# Interface substitutions in an antibody Fv directed at a Nocardia Cro/C1-type HTH protein

The target is a Cro/C1-type HTH DNA-binding domain-containing protein from Nocardia.

Target sequence: MVLRMDHLDEMVAKRVQHVLAKRGVALNDLVKHTGMPAAVLRRRLAAQGSFTLCELARIAAFAGCRTAELIPQTGRR

Starting Fv, numbered sequentially along each chain: VH: QVQLVQSGAEVKKPGSSVKVSCKASGGTFSDNAYSWVRQAPGQGLEWMGSIYLLFDITNYAQKFQGRVTITADESTSTAYMELSSLRSEDTAVYYCARFKIGYFDHWGQGTLVTVSS VL: DIQMTQSPSSVSASVGDRVTITCRASQGVGNFLNWYQQKPGKAPKLLIYATSKLQSGVPSRFSGSGSGTDFTLTISSLQPEDFATYYCQQGLTRPTFGQGTKVEIK

All structures described here, and all gains, losses and neutral results, are estimated by computation rather than measured.

## Contacts around target Lys22 and Arg23

Heavy-chain F99H is strongly disfavored by the calculation. In the starting parent, Phe99 of CDR-H3 lies against target Arg23 and Gly24, where a helix gives way to a loop. The mutant cannot be placed reliably on the target, which suggests that a smaller, more polar ring is a poor substitute against this surface.

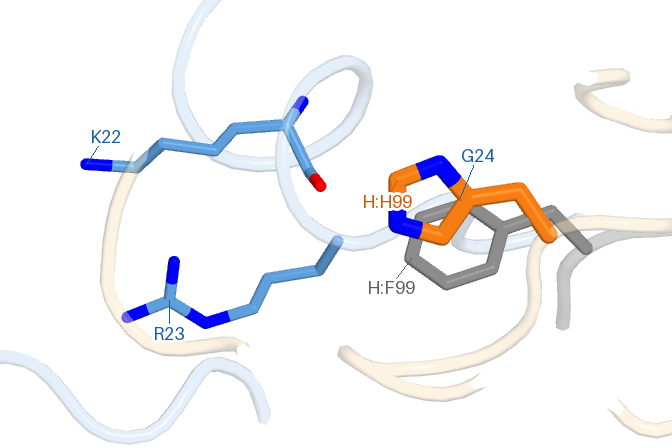
Heavy-chain F99H beside target Lys22, Arg23 and Gly24, with the old side chain in gray, the new one in orange and target residues in blue. These views use one predicted model apiece and draw its polar contacts as dashes; a bond that most other predictions lack is treated as absent in the text.

The calculation also strongly disfavors heavy-chain N59E. Asn59 of CDR-H2 only grazes target Ala21 and Lys22, yet with glutamate there the binding mode becomes uncertain. An acid might be expected to suit the nearby lysine, and the parent's slight contacts do not explain the result.

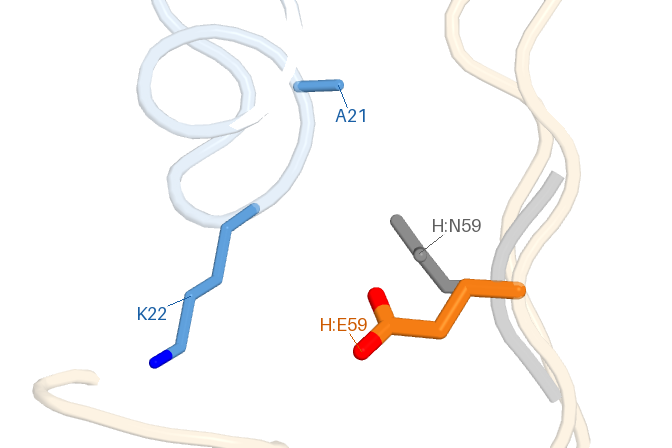
Heavy-chain N59E, superimposed on the parent's pose, near target Ala21 and Lys22.

Light-chain L92H is favored and becomes the parent. Leu92 of CDR-L3 hydrogen-bonds through its backbone to target Arg23 and rests against target Gly64. Histidine keeps the hydrogen bond and gives up the Gly64 contact, so no new interaction accounts for the gain.

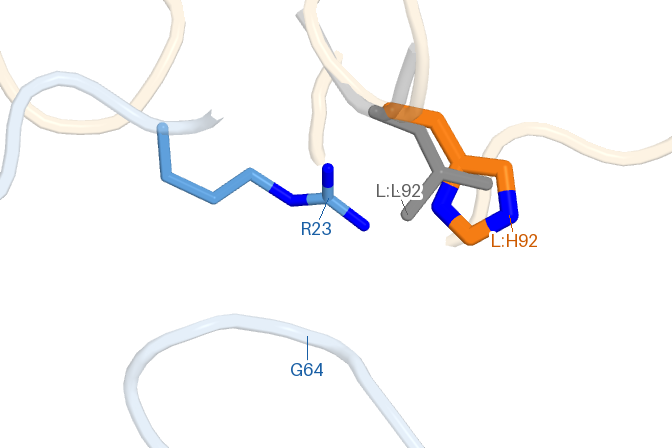
Light-chain L92H with target Arg23 and Gly64.

## The heavy-chain loops along target Gln17 to Asp29

Heavy-chain D31G/A33Y/F99I with light-chain G91S is strongly disfavored. In the parent, heavy-chain Asp31 brushes target Ala26 and Leu27, heavy-chain Ala33 brushes Gly24, and light-chain Gly91 just reaches Arg23. The mutant yields no dependable complex. Loss of the Phe99 ring and crowding by the new tyrosine are plausible causes, but neither is isolated.

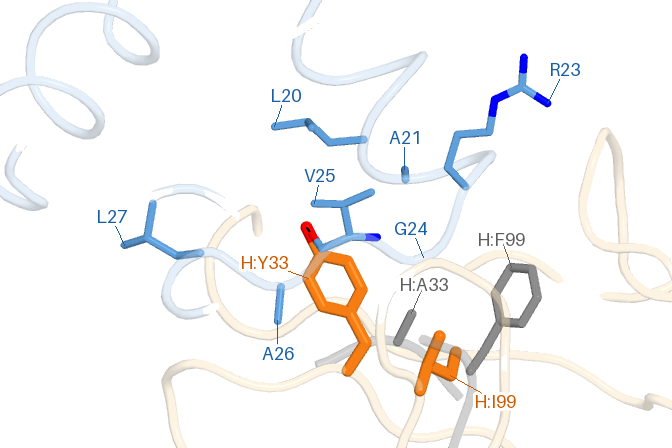
Heavy-chain A33Y/F99I with target Leu20, Ala21 and Arg23 through Leu27.

Combining heavy-chain F99T/K100D with light-chain T51A/H92L is disfavored by a wide margin. In CDR-H3, the Phe99 ring is removed, and Lys100, which forms a salt bridge with target Asp29, becomes a potentially repulsive acid. In the light chain, Thr51 has no stable target contact, and H92L undoes the earlier substitution. The mutant's placement is too uncertain to show which change matters most.

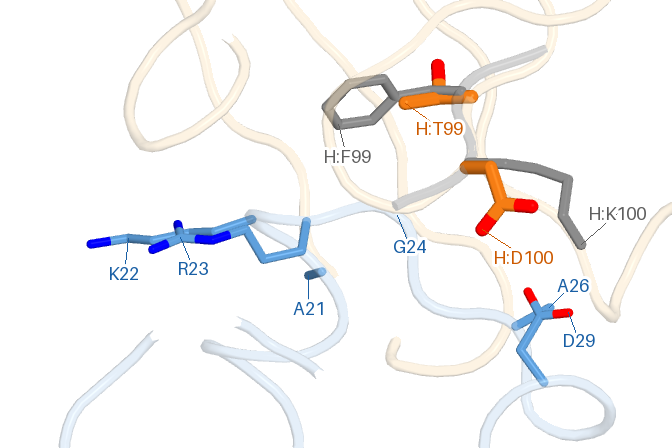
Heavy-chain F99T/K100D, superimposed on the parent's pose, with target residues including Arg23, Gly24 and Asp29.

The heavy-chain N32D/Y52E/F99L/K100R mutant is strongly disfavored. Tyr52 of CDR-H2 normally covers target Leu20, Ala21, Gly24 and Val25 and hydrogen-bonds to the Val25 backbone, whereas heavy-chain Asn32 only skims target Ala26. No well-defined complex emerges. Glutamate probably suits the tyrosine's largely nonpolar site poorly, although the other substitutions may share the blame.

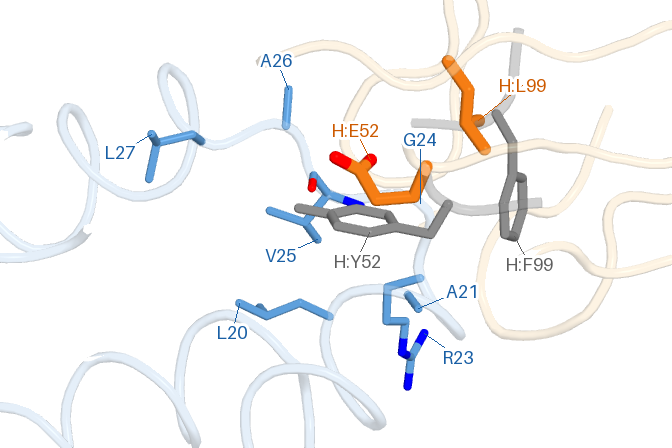
Heavy-chain Y52E/F99L with target Leu20, Ala21 and Arg23 through Leu27.

Heavy-chain D31K/Y52N/F99I/K100S is likewise heavily disfavored by the calculation. It removes the aromatic rings at positions 52 and 99, takes away the charged partner of target Asp29, and reverses a charge near target Ala26 and Leu27. Its contacts cannot be assigned with confidence, so the four effects remain entangled.

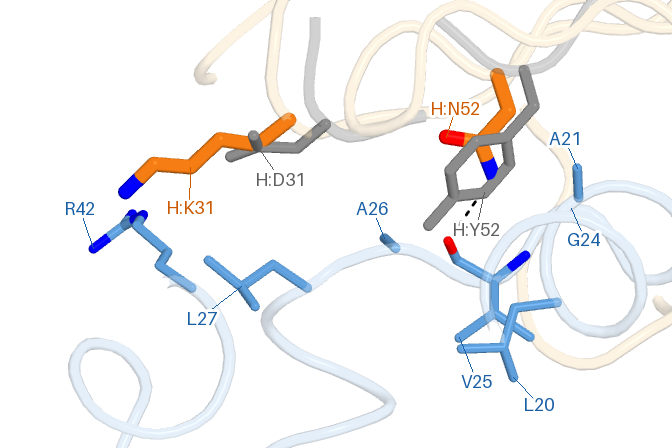
Heavy-chain D31K/Y52N with target residues including Leu20, Val25, Leu27 and Arg42.

Heavy-chain F55L/K100R with light-chain G91S/H92L is strongly disfavored. Phe55 of CDR-H2 lies across target Gln17 and Leu45, and leucine lacks its broad, flat face. Arginine preserves the charge opposite target Asp29 but changes its geometry, and both light-chain substitutions border target Arg23. The modelled binding mode is unreliable even though heavy-chain Tyr52 and Phe99 remain.

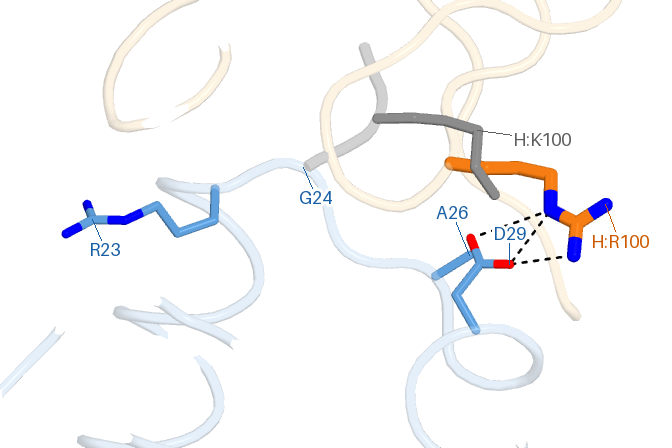
Heavy-chain K100R with target Arg23, Gly24, Ala26 and Asp29.

Heavy-chain A33V with light-chain T93D is favored by the calculation, and both substitutions are carried forward. Valine turns a marginal CDR-H1 contact with target Gly24 into close packing, while the CDR-L3 aspartate forms a salt bridge with target Lys22, where threonine had no lasting contact. Heavy-chain Asp31 also settles against target Ala26 and Leu27 and hydrogen-bonds to the Leu27 backbone. In exchange, heavy-chain Tyr52 loses its packing against Gly24 and Val25, and heavy-chain Ile101 loses Asp29. Better filling of space and charge pairing may both contribute.

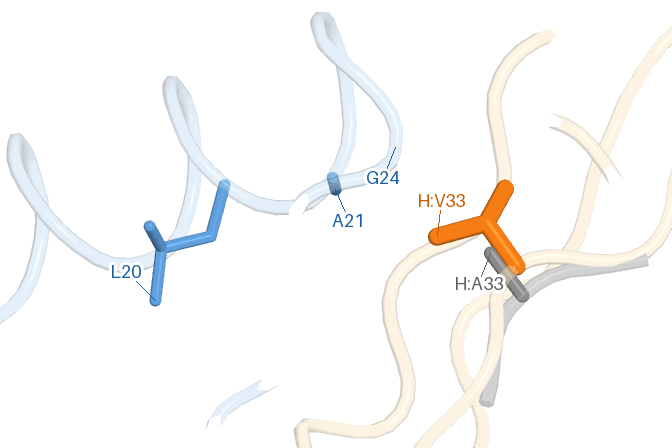
Heavy-chain A33V with target Leu20, Ala21 and Gly24.

## CDR-H3 and the light-chain edge

Heavy-chain K100H is neutral in the calculation, and the parent is retained. The salt bridge with target Asp29 becomes a hydrogen bond. The parent's backbone hydrogen bond from light-chain Gly91 to target Arg23 disappears, as does the salt bridge from light-chain Asp93 to target Lys22. A hydrogen-bonding partner therefore appears sufficient for Asp29.

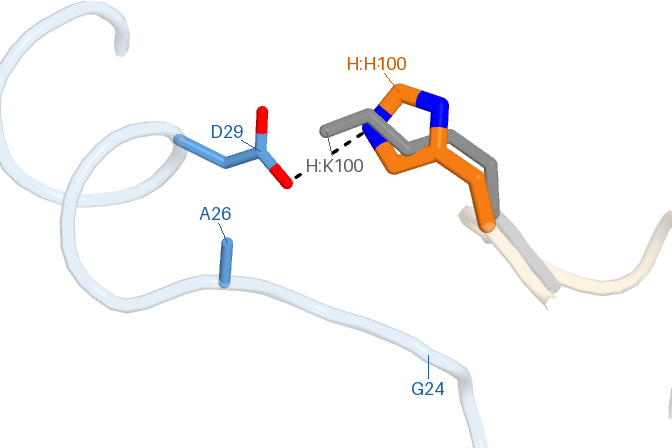
Heavy-chain K100H with target Gly24, Ala26 and Asp29.

Light-chain F32I/G91A is neither favored nor disfavored and is not adopted. Phe32 of CDR-L1 rests against target Arg23 and Gly64, whereas isoleucine scarcely reaches Arg23. Alanine at position 91 preserves the backbone hydrogen bond to that arginine. The aromatic contact at this edge seems to contribute little.

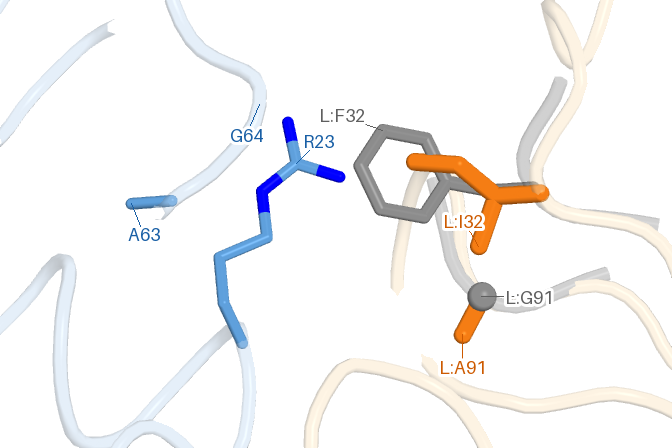
Light-chain F32I/G91A with target Arg23, Ala63 and Gly64.

Heavy-chain K100H/G102S/Y103R with light-chain G91S is favored, and this mutant becomes the parent. Heavy-chain His100 replaces the salt bridge to target Asp29 with both a hydrogen bond and packing. The two serines keep the backbone hydrogen bonds that the glycines made to target Arg23, and heavy-chain position 103 has no persistent target contact before or after. Heavy-chain Ile101 loses target Phe62, and light-chain Asp93 loses its salt bridge to Lys22. Because K100H alone is neutral, the gain presumably needs at least one of the other substitutions, but the contacts do not reveal which.

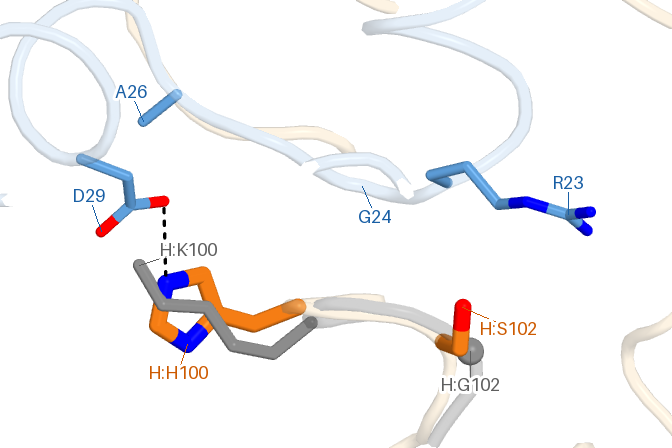
Heavy-chain K100H/G102S with target Arg23, Gly24, Ala26 and Asp29.

## CDR-H1, CDR-H2 and the neighboring loops

Heavy-chain F55E/F99H is strongly disfavored. Phe55 in this parent spans target Gln17, Leu20 and Leu45, while glutamate retains only Gln17. Histidine at position 99 trades packing against target Arg23 and Gly24 for glancing contacts from Ala21 to Gly24, and heavy-chain Ile57 loses target His18 and Ala21. A carboxylate is probably a poor cover for the leucines, but F99H carried a large penalty alone, so the cost of F55E is unresolved.

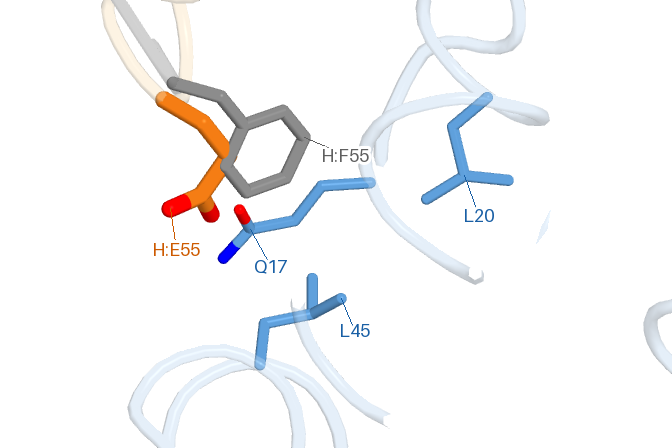
Heavy-chain F55E with target Gln17, Leu20 and Leu45.

Heavy-chain D31M with light-chain S91G is disfavored by the calculation. Asp31 in the parent sits against target Ala26 and Leu27 and hydrogen-bonds to the backbone of Leu27 and Asn28. These two residues begin a helix, where exposed amide groups generally suit a carboxylate. Methionine keeps only packing against Leu27. Since light-chain Gly91 preserves the bond to target Arg23, the missing aspartate bonds are the likelier cause, and a regained contact between heavy-chain Tyr52 and target Val25 does not compensate.

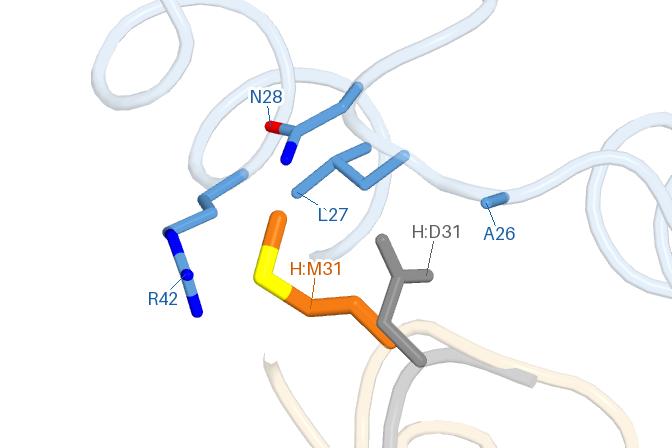
Heavy-chain D31M with target Ala26, Leu27, Asn28 and Arg42.

Light-chain F32L makes essentially no difference, and the parent stands. Leucine gives up the ring's packing against target Arg23 and Gly64, keeping only a faint contact with Arg23. As with isoleucine earlier, the result suggests that this position does not need an aromatic side chain.

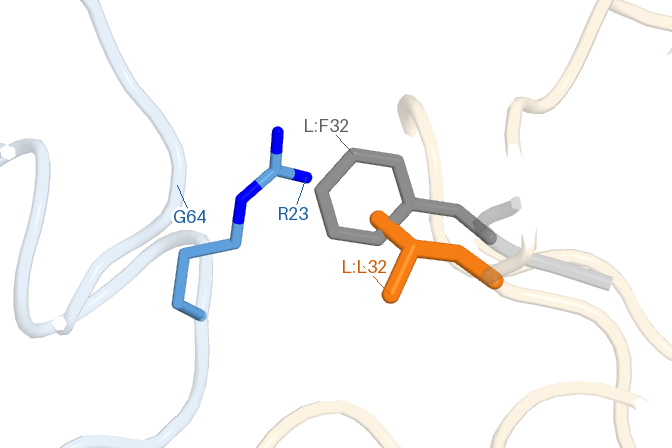
Light-chain F32L with target Arg23 and Gly64.

Heavy-chain Y52R/S102R is strongly disfavored. Arg52 keeps the tyrosine's contacts with target Leu20, Ala21 and the Val25 backbone and adds a hydrogen bond to Gln17, but loses the one to the Leu27 backbone. Arg102 retains the main-chain bond to target Arg23 and bonds to the Ala63 backbone, yet presses its positive charge close to Arg23. Light-chain Phe32 and Ser91 lose their respective packing and hydrogen bond with that arginine, and heavy-chain Phe55 exchanges target Leu20 for Ala46. New packing of heavy-chain Ile101 on target Val25 and light-chain Asp93 on target Lys22 does not offset these changes. Repulsion and crowding around Arg23 are a plausible explanation, though neither substitution is tested alone.

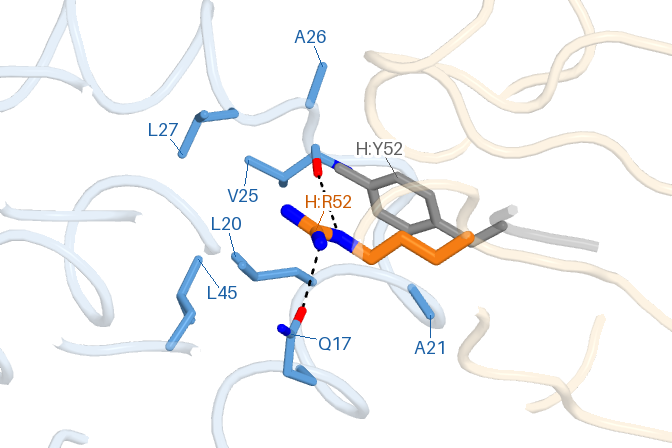
Heavy-chain Y52R with target residues including Gln17, Leu20, Ala21, Val25 and Leu27.

The heavy-chain D31N/V33L/L54F/I57V mutant is disfavored. Asn31 touches target Ala26 but makes neither of the aspartate's hydrogen bonds, while Leu33 still covers target Gly24. Phe54 loses the leucine's contact with target Leu27, and the shorter Val57 keeps target Ala21 but not Gln17 or His18. Elsewhere in the heavy chain, Tyr52 shifts from target Leu20 to Gly24, Phe55 shifts from Leu45 to Ala21, Phe99 loses Gly24, and Ile101 regains Phe62. Together, these fairly conservative substitutions appear to disturb a fit that depends on shape.

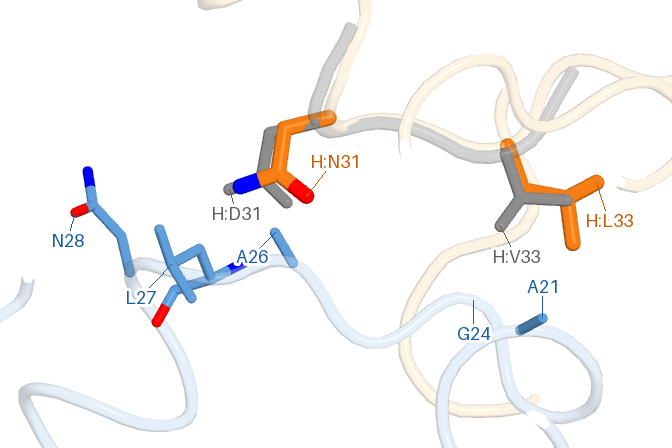
Heavy-chain D31N/V33L with target Ala21, Gly24, Ala26, Leu27 and Asn28.

Heavy-chain D31K with light-chain H92L is disfavored by the calculation. Lysine forfeits the aspartate's contacts with target Ala26, Leu27 and Asn28 and brings a positive charge near target Arg42. Light-chain Leu92 keeps the backbone bond to target Arg23. The lost bonds and repulsion probably contribute, but H92L also reverses a favored substitution.

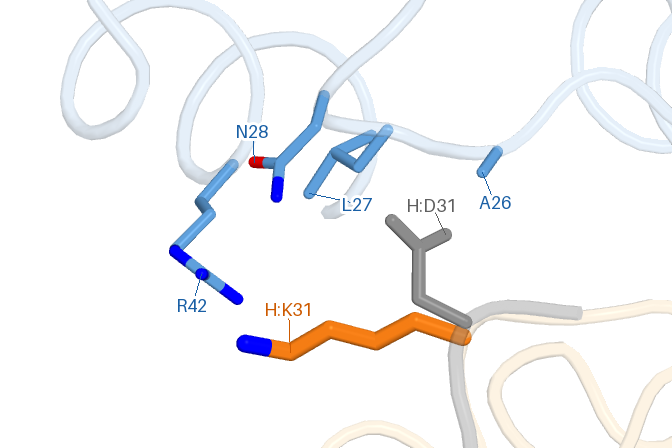
Heavy-chain D31K with target Ala26, Leu27, Asn28 and Arg42.

## The interface as a whole

The best design carries heavy-chain A33V/K100H/G102S/Y103R and light-chain G91S/L92H/T93D. The calculation strongly favors it over the starting Fv, and its interface is predicted with confidence.

Final Fv: VH: QVQLVQSGAEVKKPGSSVKVSCKASGGTFSDNVYSWVRQAPGQGLEWMGSIYLLFDITNYAQKFQGRVTITADESTSTAYMELSSLRSEDTAVYYCARFHISRFDHWGQGTLVTVSS VL: DIQMTQSPSSVSASVGDRVTITCRASQGVGNFLNWYQQKPGKAPKLLIYATSKLQSGVPSRFSGSGSGTDFTLTISSLQPEDFATYYCQQSHDRPTFGQGTKVEIK

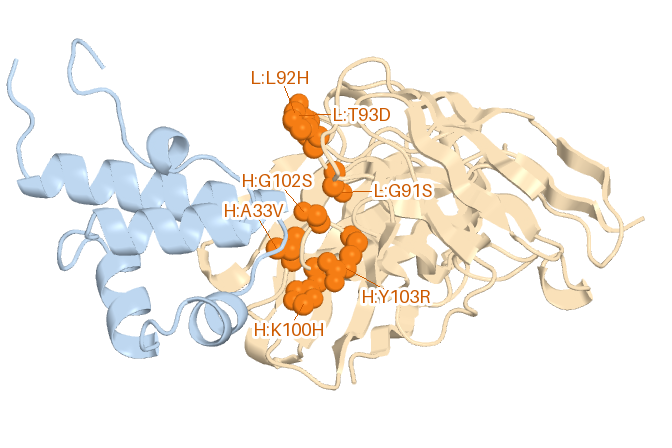
The final complex, with the target in pale blue, the Fv in pale orange and side chains that differ from the start as orange spheres.

The predictions favor a binder that covers the target's nonpolar helical surface and hydrogen-bonds to the exposed backbone beside it. In the heavy chain, aromatic Tyr52 and Phe55 and aliphatic Leu54 and Ile57 cover the patch around target Gln17, Leu20, Ala21, Leu27 and Leu45. Heavy-chain Phe99 lies over target Arg23 and Gly24, with a compact Val33 also against Gly24, and heavy-chain Asp31 supplies a carboxylate to the backbone of target Leu27 and Asn28. Of these preferences, only that for Phe99 is supported by a single substitution; the rest are inferred from combined mutants.

Target Arg23 is held by backbone hydrogen bonds from heavy-chain positions 101 and 102 and light-chain positions 91 and 92. Small residues fit at 102 and 91, and histidine is preferred to leucine at 92. Heavy-chain position 100 can meet target Asp29 with lysine or histidine, and light-chain position 32 accepts an aliphatic residue. The predictions argue against replacing the heavy-chain aromatics at positions 52, 55 and 99, giving up heavy-chain Asp31, introducing glutamate at heavy-chain position 59, or placing positive charge beside target Arg23 or Arg42.